The binder covers a patch of β-sheet and adjoining loops on Immunity protein 53 from Dysgonomonas, a surface where exposed nonpolar side chains lie among charged ones.

Target sequence: MEFLKIKDYWTYQLPEWDNYEKEVFEKILSKLDYISIEGYIMAPEADIWKIEYKGHILRISNDLVHGCEIKTNDIDSLPLMEELIRKLPLE

Starting minibinder, 87 residues: RNYRYSKINRKRILRILKSRLEGYIVFLDKFGSEDEEIIELKKEIIKVADEIKEAIDGELSKEIFEELLEKYEDIHDKVDEIIERNF

Predicted starting complex, target first:
């Protein structure tokens, strides 16, 4: 799995989730083991979640311009982020 | 970096970017409307939004579009950094 480094962030795009509404995102996340939603902010035309997965903080954004992305600025989180991405329902 | 709207015409993309920049002006107040970093970023956002409006109303070259996209991305990165510091 290859991550795109954009500035200080290792980023993975989730185009299958681009059209999901906030409530659908949260429902999907709530069904996964070891995830807690630690925060949410509504930015202009974007939903941004701070999540914890197995002790690591990750960010998910669904963004009008950039689509849905998951990212971290902590290289030590990358194995866990990859593990989480493989568990996501991609339809 | 892939953009959600990479397949649509450039003026439509610019309208979307301008709308988002205008939203950032109001959004940034939650991080301190009297903060000098916020005030200066708002000034930069207003300037770029005005440049985008001029490009939409006039002739839009590929070179102008790419310049404006770069300015937008710089602003987006600054806003994202502010969110990161406070979230």
């Amino acid at each position: 799995m290859e991550f795109l480094k954009i500035k200080d962030y290792w980023t993975y795009q989730l185009p299958e989730w681009d059209n999901y509404e906030k409530e659908v995102f949260e429902k999907i996340l709530s069904k996964l083991d070891y995830i807690s939603i630690e925060g949410y902010i509504m930015a202009p035309e974007a939903d941004i979640w701070k999540i914890e997965y197995k002790g690591h903080i990750l960010r998910i954004s669904n963004d009008l311009v950039h689509g849905c992305e998951i990212k971290t600025n902590d290289i030590d989180s990358l194995p866990l982020m990859e593990e989480l991405i493989r568990k996501l329902p991609l339809e | 970096r892939n953009y959600r709207y990479s397949k649509i015409n450039r003026k439509r993309i610019l309208r979307i970017l301008k709308s988002r920049l205008e939203g950032y002006i109001v959004f940034l107040d939650k991080f301190g409307s009297e903060d000098e970093e916020i005030i200066e970023l708002k000034k930069e956002i207003i300037k770029v939004a005005d440049e985008i409006k001029e490009a939409i109303d006039g002739e839009l070259s590929k070179e102008i579009f790419e310049e404006l996209l770069e300015k937008y991305e710089d602003i987006h990165d600054k806003v994202d950094e502010i969110i990161e510091r406070n979230f």

The binder meets this surface with helices 1 and 3 and the loops at either end of its chain. All structures and binding outcomes here are computed predictions, not measurements. Each mutant is made from the best design so far, the incumbent, and compared with it. Mutations are always in the binder.

## Mutant 1: Ile83Ala

Ile83, in helix 3, rests against target Ile48. Shortening it to alanine brings a large predicted loss. The mutant cannot be placed reliably on the target, but a methyl group is probably too short to preserve this hydrophobic contact.

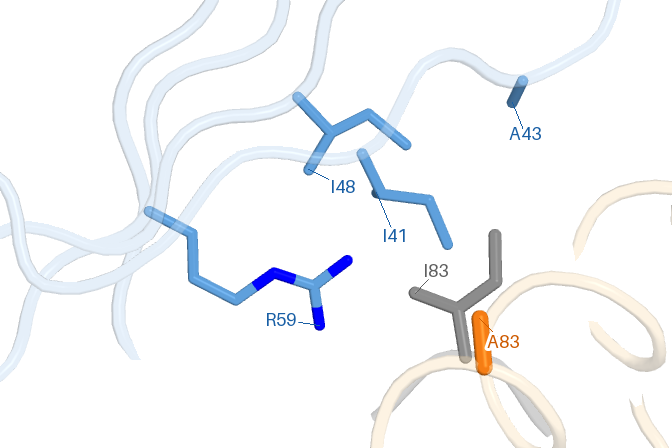
Ile83Ala overlaid on the incumbent's pose, with the old side chain gray, the new one orange, and target Ile41, Ala43, Ile48 and Arg59 blue. Dashes in these pictures mark polar contacts in a single prediction; the discussion ignores those that don't recur across predictions.

## Mutant 2: Arg20Trp

In helix 1, Arg20 forms a salt bridge with target Asp63 and a hydrogen bond to the backbone of target Pro44. Tryptophan is predicted to be neutral, so the incumbent stays. The ring lies against target Pro44, Glu45, Leu64 and Val65, and binder Tyr24 gains a hydrogen bond to Glu45. These contacts may offset the lost polar ones.

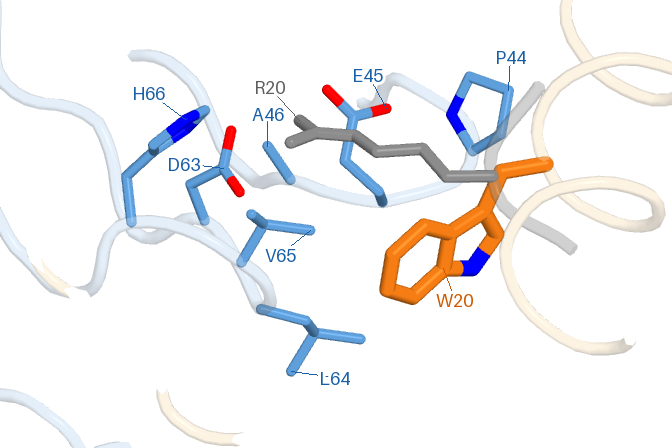
Arg20Trp beside target Pro44, Glu45, Asp63, Leu64 and Val65.

## Mutant 3: Phe27Leu

Phe27, also in helix 1, covers target Ile41, Ala43 and Pro44. With leucine, predicted binding is weaker, and the arrangement of the complex is uncertain. Leucine is hydrophobic too, which suggests that the ring's size or flatness matters.

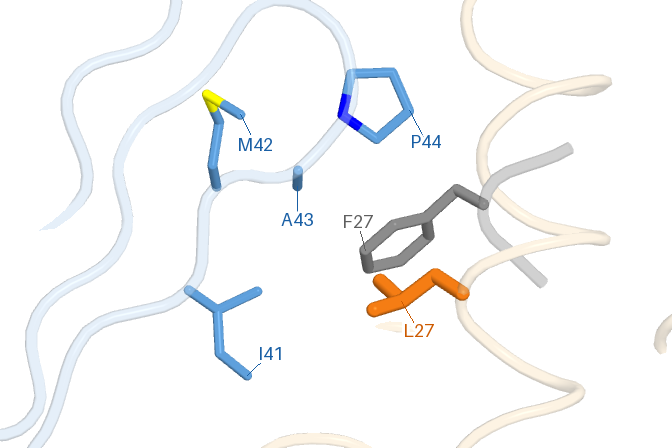
Phe27Leu with target Ile41, Ala43 and Pro44.

## Mutant 4: Asp80Arg

Asp80 in helix 3 forms salt bridges with target Arg59 and Lys71. Arginine here is expected to hurt. No dependable structure emerges, but reversing the charge presumably turns attraction into repulsion.

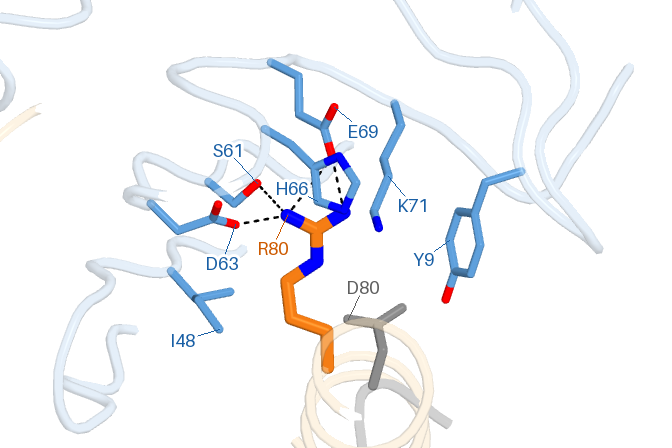
Asp80Arg with target Tyr9, Asp63, Glu69 and Lys71.

## Mutant 5: Gly23Ala

Gly23 in helix 1 only grazes target Pro44. Alanine is predicted to be deleterious and leaves the binder's placement unclear. Even a methyl group may crowd the helix's approach to the target loop.

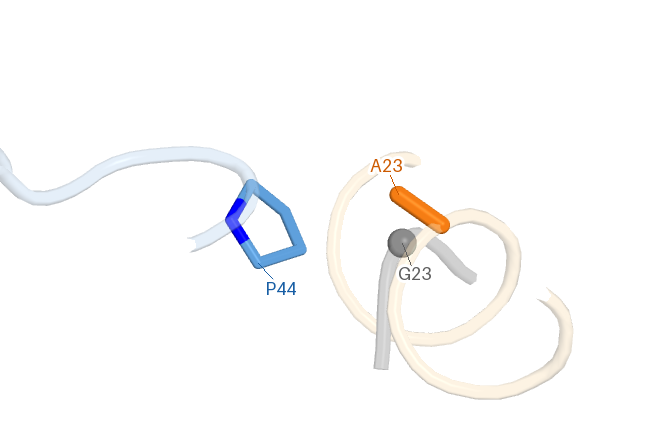
Gly23Ala next to target Pro44.

## Mutant 6: Glu73Leu

From helix 3, Glu73 makes a hydrogen bond to target His66. The change to leucine gives a predicted loss. Its contacts are uncertain, but a hydrocarbon side chain cannot make that bond, which may account for the result.

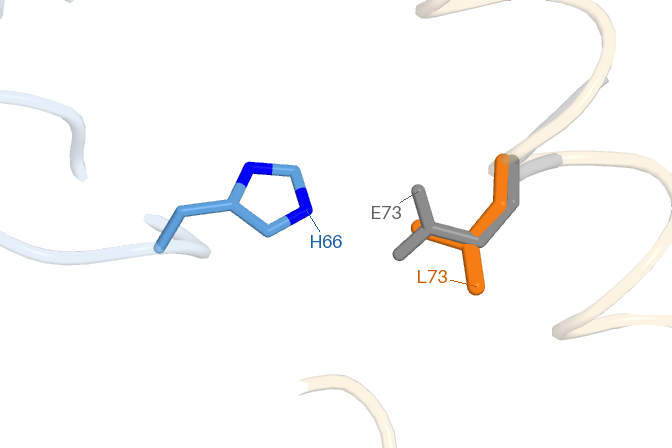
Glu73Leu overlaid on the incumbent's pose, with target His66.

## Mutant 7: Gly23Glu

This mutation puts a charged side chain on Gly23, at the edge of target Pro44. Predicted binding is weaker, with no reliable geometry to inspect. Since uncharged alanine also scores poorly, lack of room is a simpler explanation than charge.

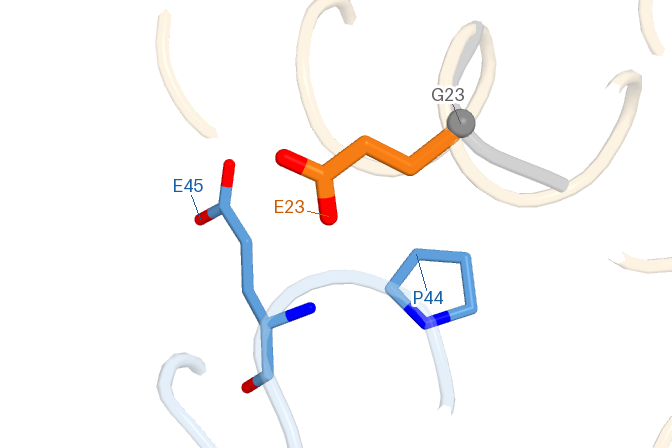
Gly23Glu overlaid on the incumbent's pose, with target Pro44 and Glu45.

## Mutant 8: Ile16Leu

Ile16 in helix 1 sits against target Leu64. Its isomer leucine leaves predicted binding about the same and is not kept. The new side chain only brushes Leu64, so close packing here seems dispensable.

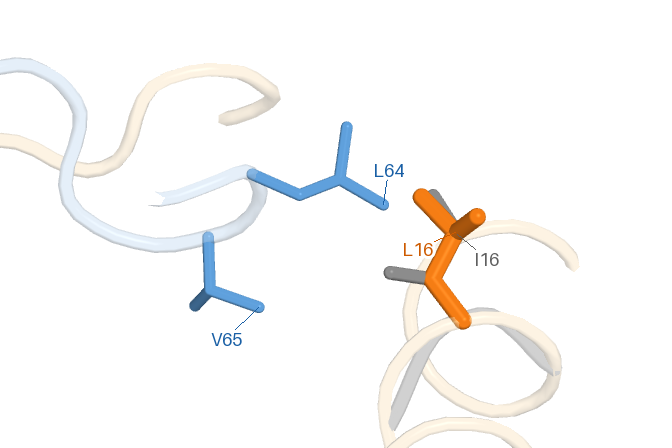
Ile16Leu near target Leu64 and Val65.

## Mutant 9: Phe27Gly

Glycine removes the entire side chain that Phe27 lays over target Ile41, Ala43 and Pro44. The predicted loss is large, and the complex is poorly defined. The order phenylalanine, leucine, glycine fits a need to bury this nonpolar patch, although glycine may also loosen the helix.

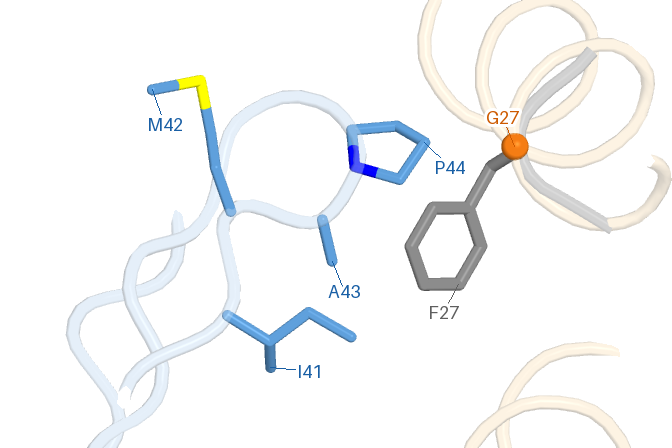
Phe27Gly overlaid on the incumbent's pose, with target Ile41, Ala43 and Pro44.

## Mutant 10: Phe31Met

One helical turn beyond Phe27, Phe31 makes glancing contact with target Ile41. Methionine is expected to hurt. It yields no trustworthy complex, and so slight an original contact does not explain the loss.

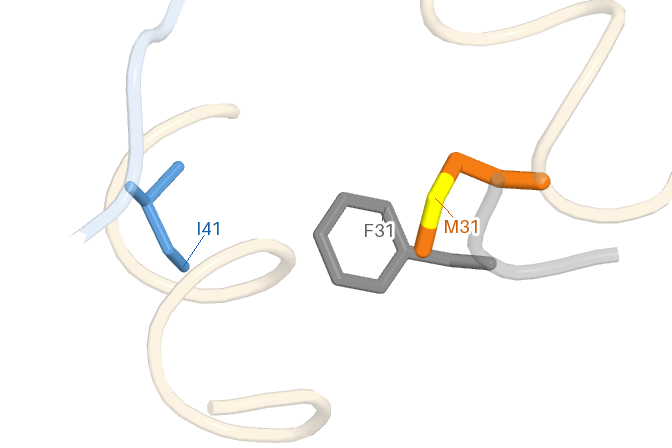
Phe31Met beside target Ile41.

## Mutant 11: Asp77Glu

Asp77 in helix 3 lies against target Lys7 and forms a salt bridge with it. Lengthening it to glutamate is predicted to be neutral, and aspartate stays. Glu77 loses the bridge and merely skims target Ile6 and Lys7, suggesting that this ion pair contributes little.

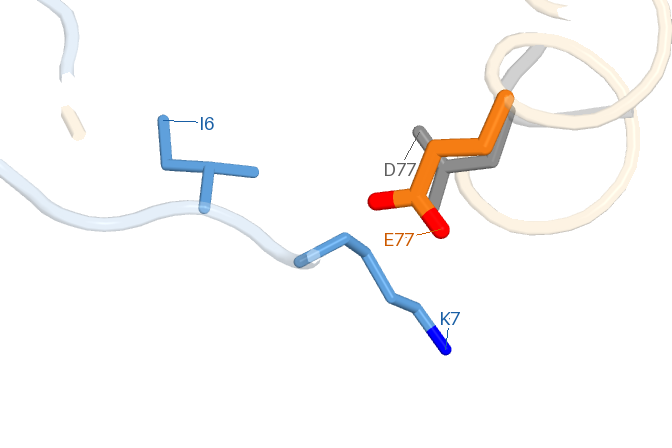
Asp77Glu with target Ile6 and Lys7.

## Mutant 12: Glu73Ala

Alanine removes the carboxylate through which Glu73 bonds to target His66. The mutation is predicted to be deleterious, and the binding mode is unresolved. Losses with both small and large nonpolar residues point to a role for the polar group.

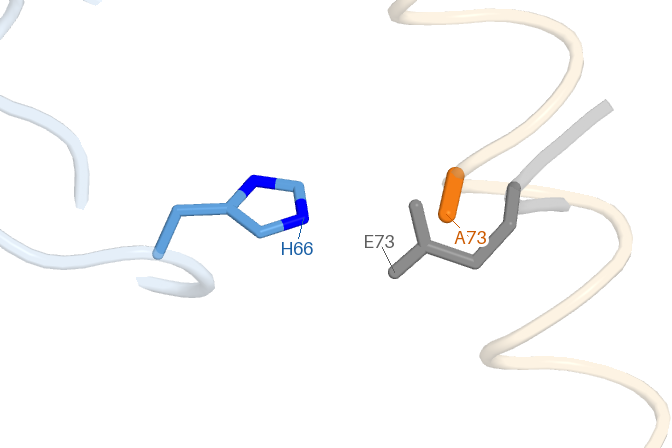
Glu73Ala beside target His66.

## Mutant 13: Phe87Leu

The binder's C-terminal Phe87 contacts target Gly39, Tyr40, Ile41 and Lys50, and its backbone forms a hydrogen bond with Lys50. Leucine brings a predicted gain, and this mutant becomes the incumbent. Leu87 nestles against target Tyr40, Ile41, Lys50 and Arg59, perhaps fitting the sheet better than a rigid ring. Distant contacts shift too, clouding the cause: target His66 gains hydrogen bonding to binder Asn2 and loses it to binder Glu73.

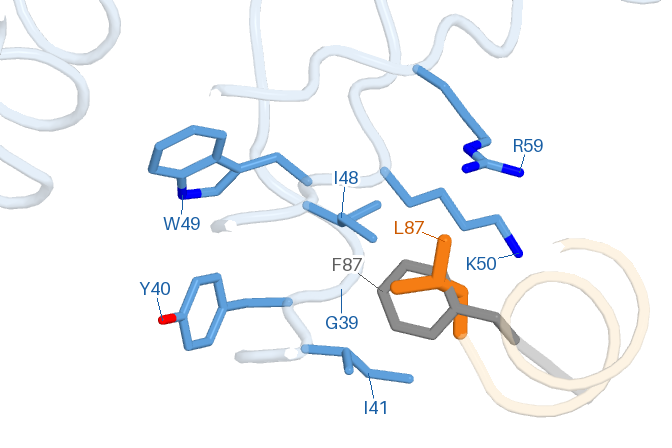
Phe87Leu among target Gly39, Tyr40, Ile41, Lys50 and Arg59.

## Mutant 14: Glu84Asp

Glu84 in helix 3 makes a hydrogen bond to target Tyr9 and a salt bridge with target Arg59. With aspartate, predicted binding is essentially unchanged, so the incumbent stands. The shorter acid keeps these interactions, which probably explains the tolerance.

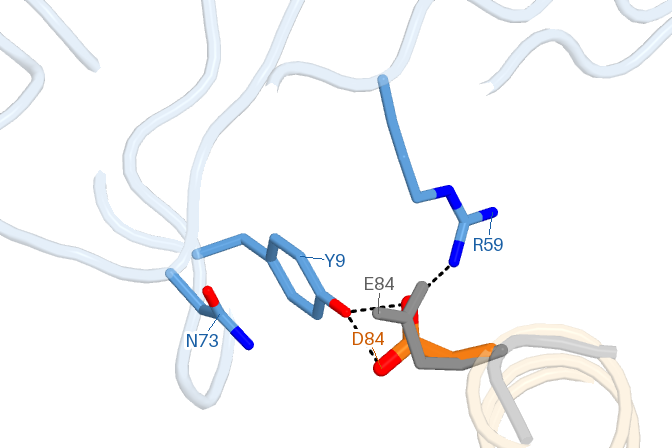
Glu84Asp with target Tyr9, Arg59 and Asn73.

## Mutant 15: Arg20Leu

In the incumbent, Arg20 bonds to the target's Asp63 and Pro44 backbone and touches its Val65. Leucine is expected to help, and it is carried forward alongside Leu87. Leu20 leans on target Glu45, while binder Tyr24 gains packing and a hydrogen bond there. Tryptophan drew in Tyr24 as well, without a predicted gain in the earlier background, so a compact nonpolar side chain may suit this space better.

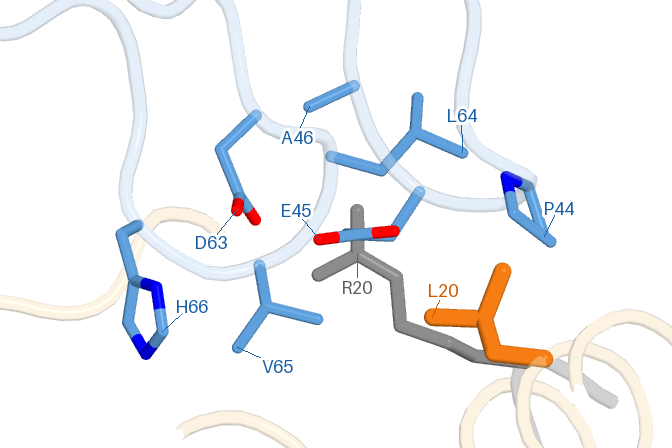
Arg20Leu beside target Pro44, Glu45, Asp63 and Val65.

## Mutant 16: His76Arg

His76 in helix 3 now forms hydrogen bonds with target Glu45 and Asp63 and presses against target Glu45 and His66. Predicted binding is far weaker with arginine, and histidine is retained. Arg76 makes salt bridges to both acids but loses the His66 contact. The site seems to need the compact imidazole ring more than a complementary charge.

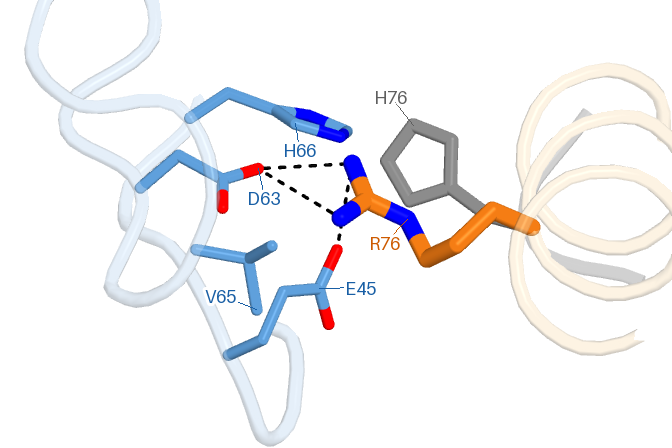
His76Arg among target Glu45, Asp63, Val65 and His66.

## Mutant 17: Leu20Ile

Leu20 rests on target Glu45, and isoleucine moves its branch point nearer the backbone. The mutation is predicted to be beneficial and joins the incumbent. Ile20 has the same partner, so the contacts do not explain the gain, though a subtly better fit is possible.

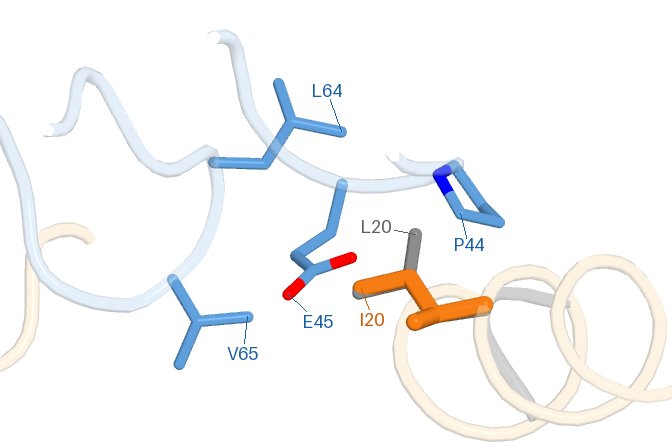
Leu20Ile with target Pro44, Glu45, Leu64 and Val65.

## Mutant 18: Glu84Asp

Glu84, still paired with target Tyr9 and Arg59, is shortened in the Ile20 background. The predicted effect is negligible, and glutamate stays. Aspartate again preserves the hydrogen bond and salt bridge, suggesting that either length can deliver the carboxylate.

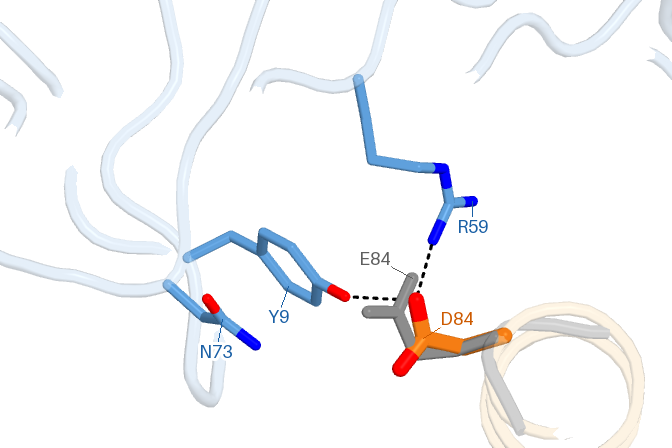
Glu84Asp beside target Tyr9, Arg59 and Asn73.

## What the target wants from a binder

The best design is mutant 17, which carries Arg20Ile and Phe87Leu relative to the start and has far stronger predicted binding.

Its sequence: RNYRYSKINRKRILRILKSILEGYIVFLDKFGSEDEEIIELKKEIIKVADEIKEAIDGELSKEIFEELLEKYEDIHDKVDEIIERNL

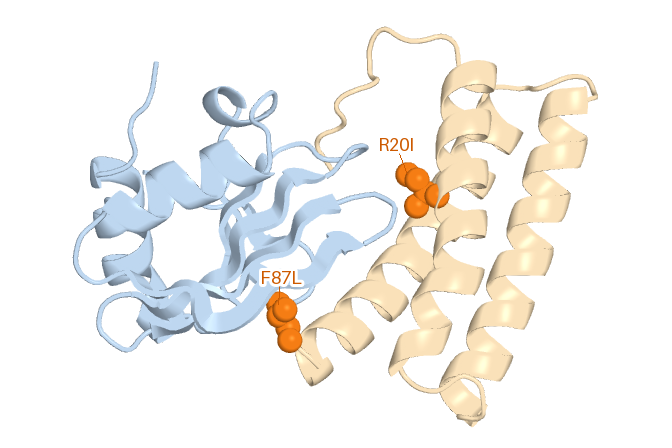
The whole final complex, with the target pale blue, the binder pale orange, and the Arg20Ile and Phe87Leu side chains as orange spheres.

The predictions favor nonpolar side chains of particular shapes: Phe27 over target Ile41, Ala43 and Pro44, Phe31 beside it, and Ile83 against target Ile48. Larger is not always better. Leucine is preferred to phenylalanine at binder position 87, and at position 20, beside target Glu45, isoleucine is preferred to leucine and leucine to arginine.

Among polar residues, the predictions favor His76 amid target Glu45, Asp63 and His66, Glu73 near target His66, and Asp80 facing target Arg59. Either acid serves at binder positions 77 and 84, as does either isoleucine or leucine at 16. The changes to avoid, because they are expected to hurt, are adding a side chain at Gly23, shrinking Phe27 or Ile83, replacing Phe31 with methionine, making position 73 nonpolar, and placing arginine at 76 or 80.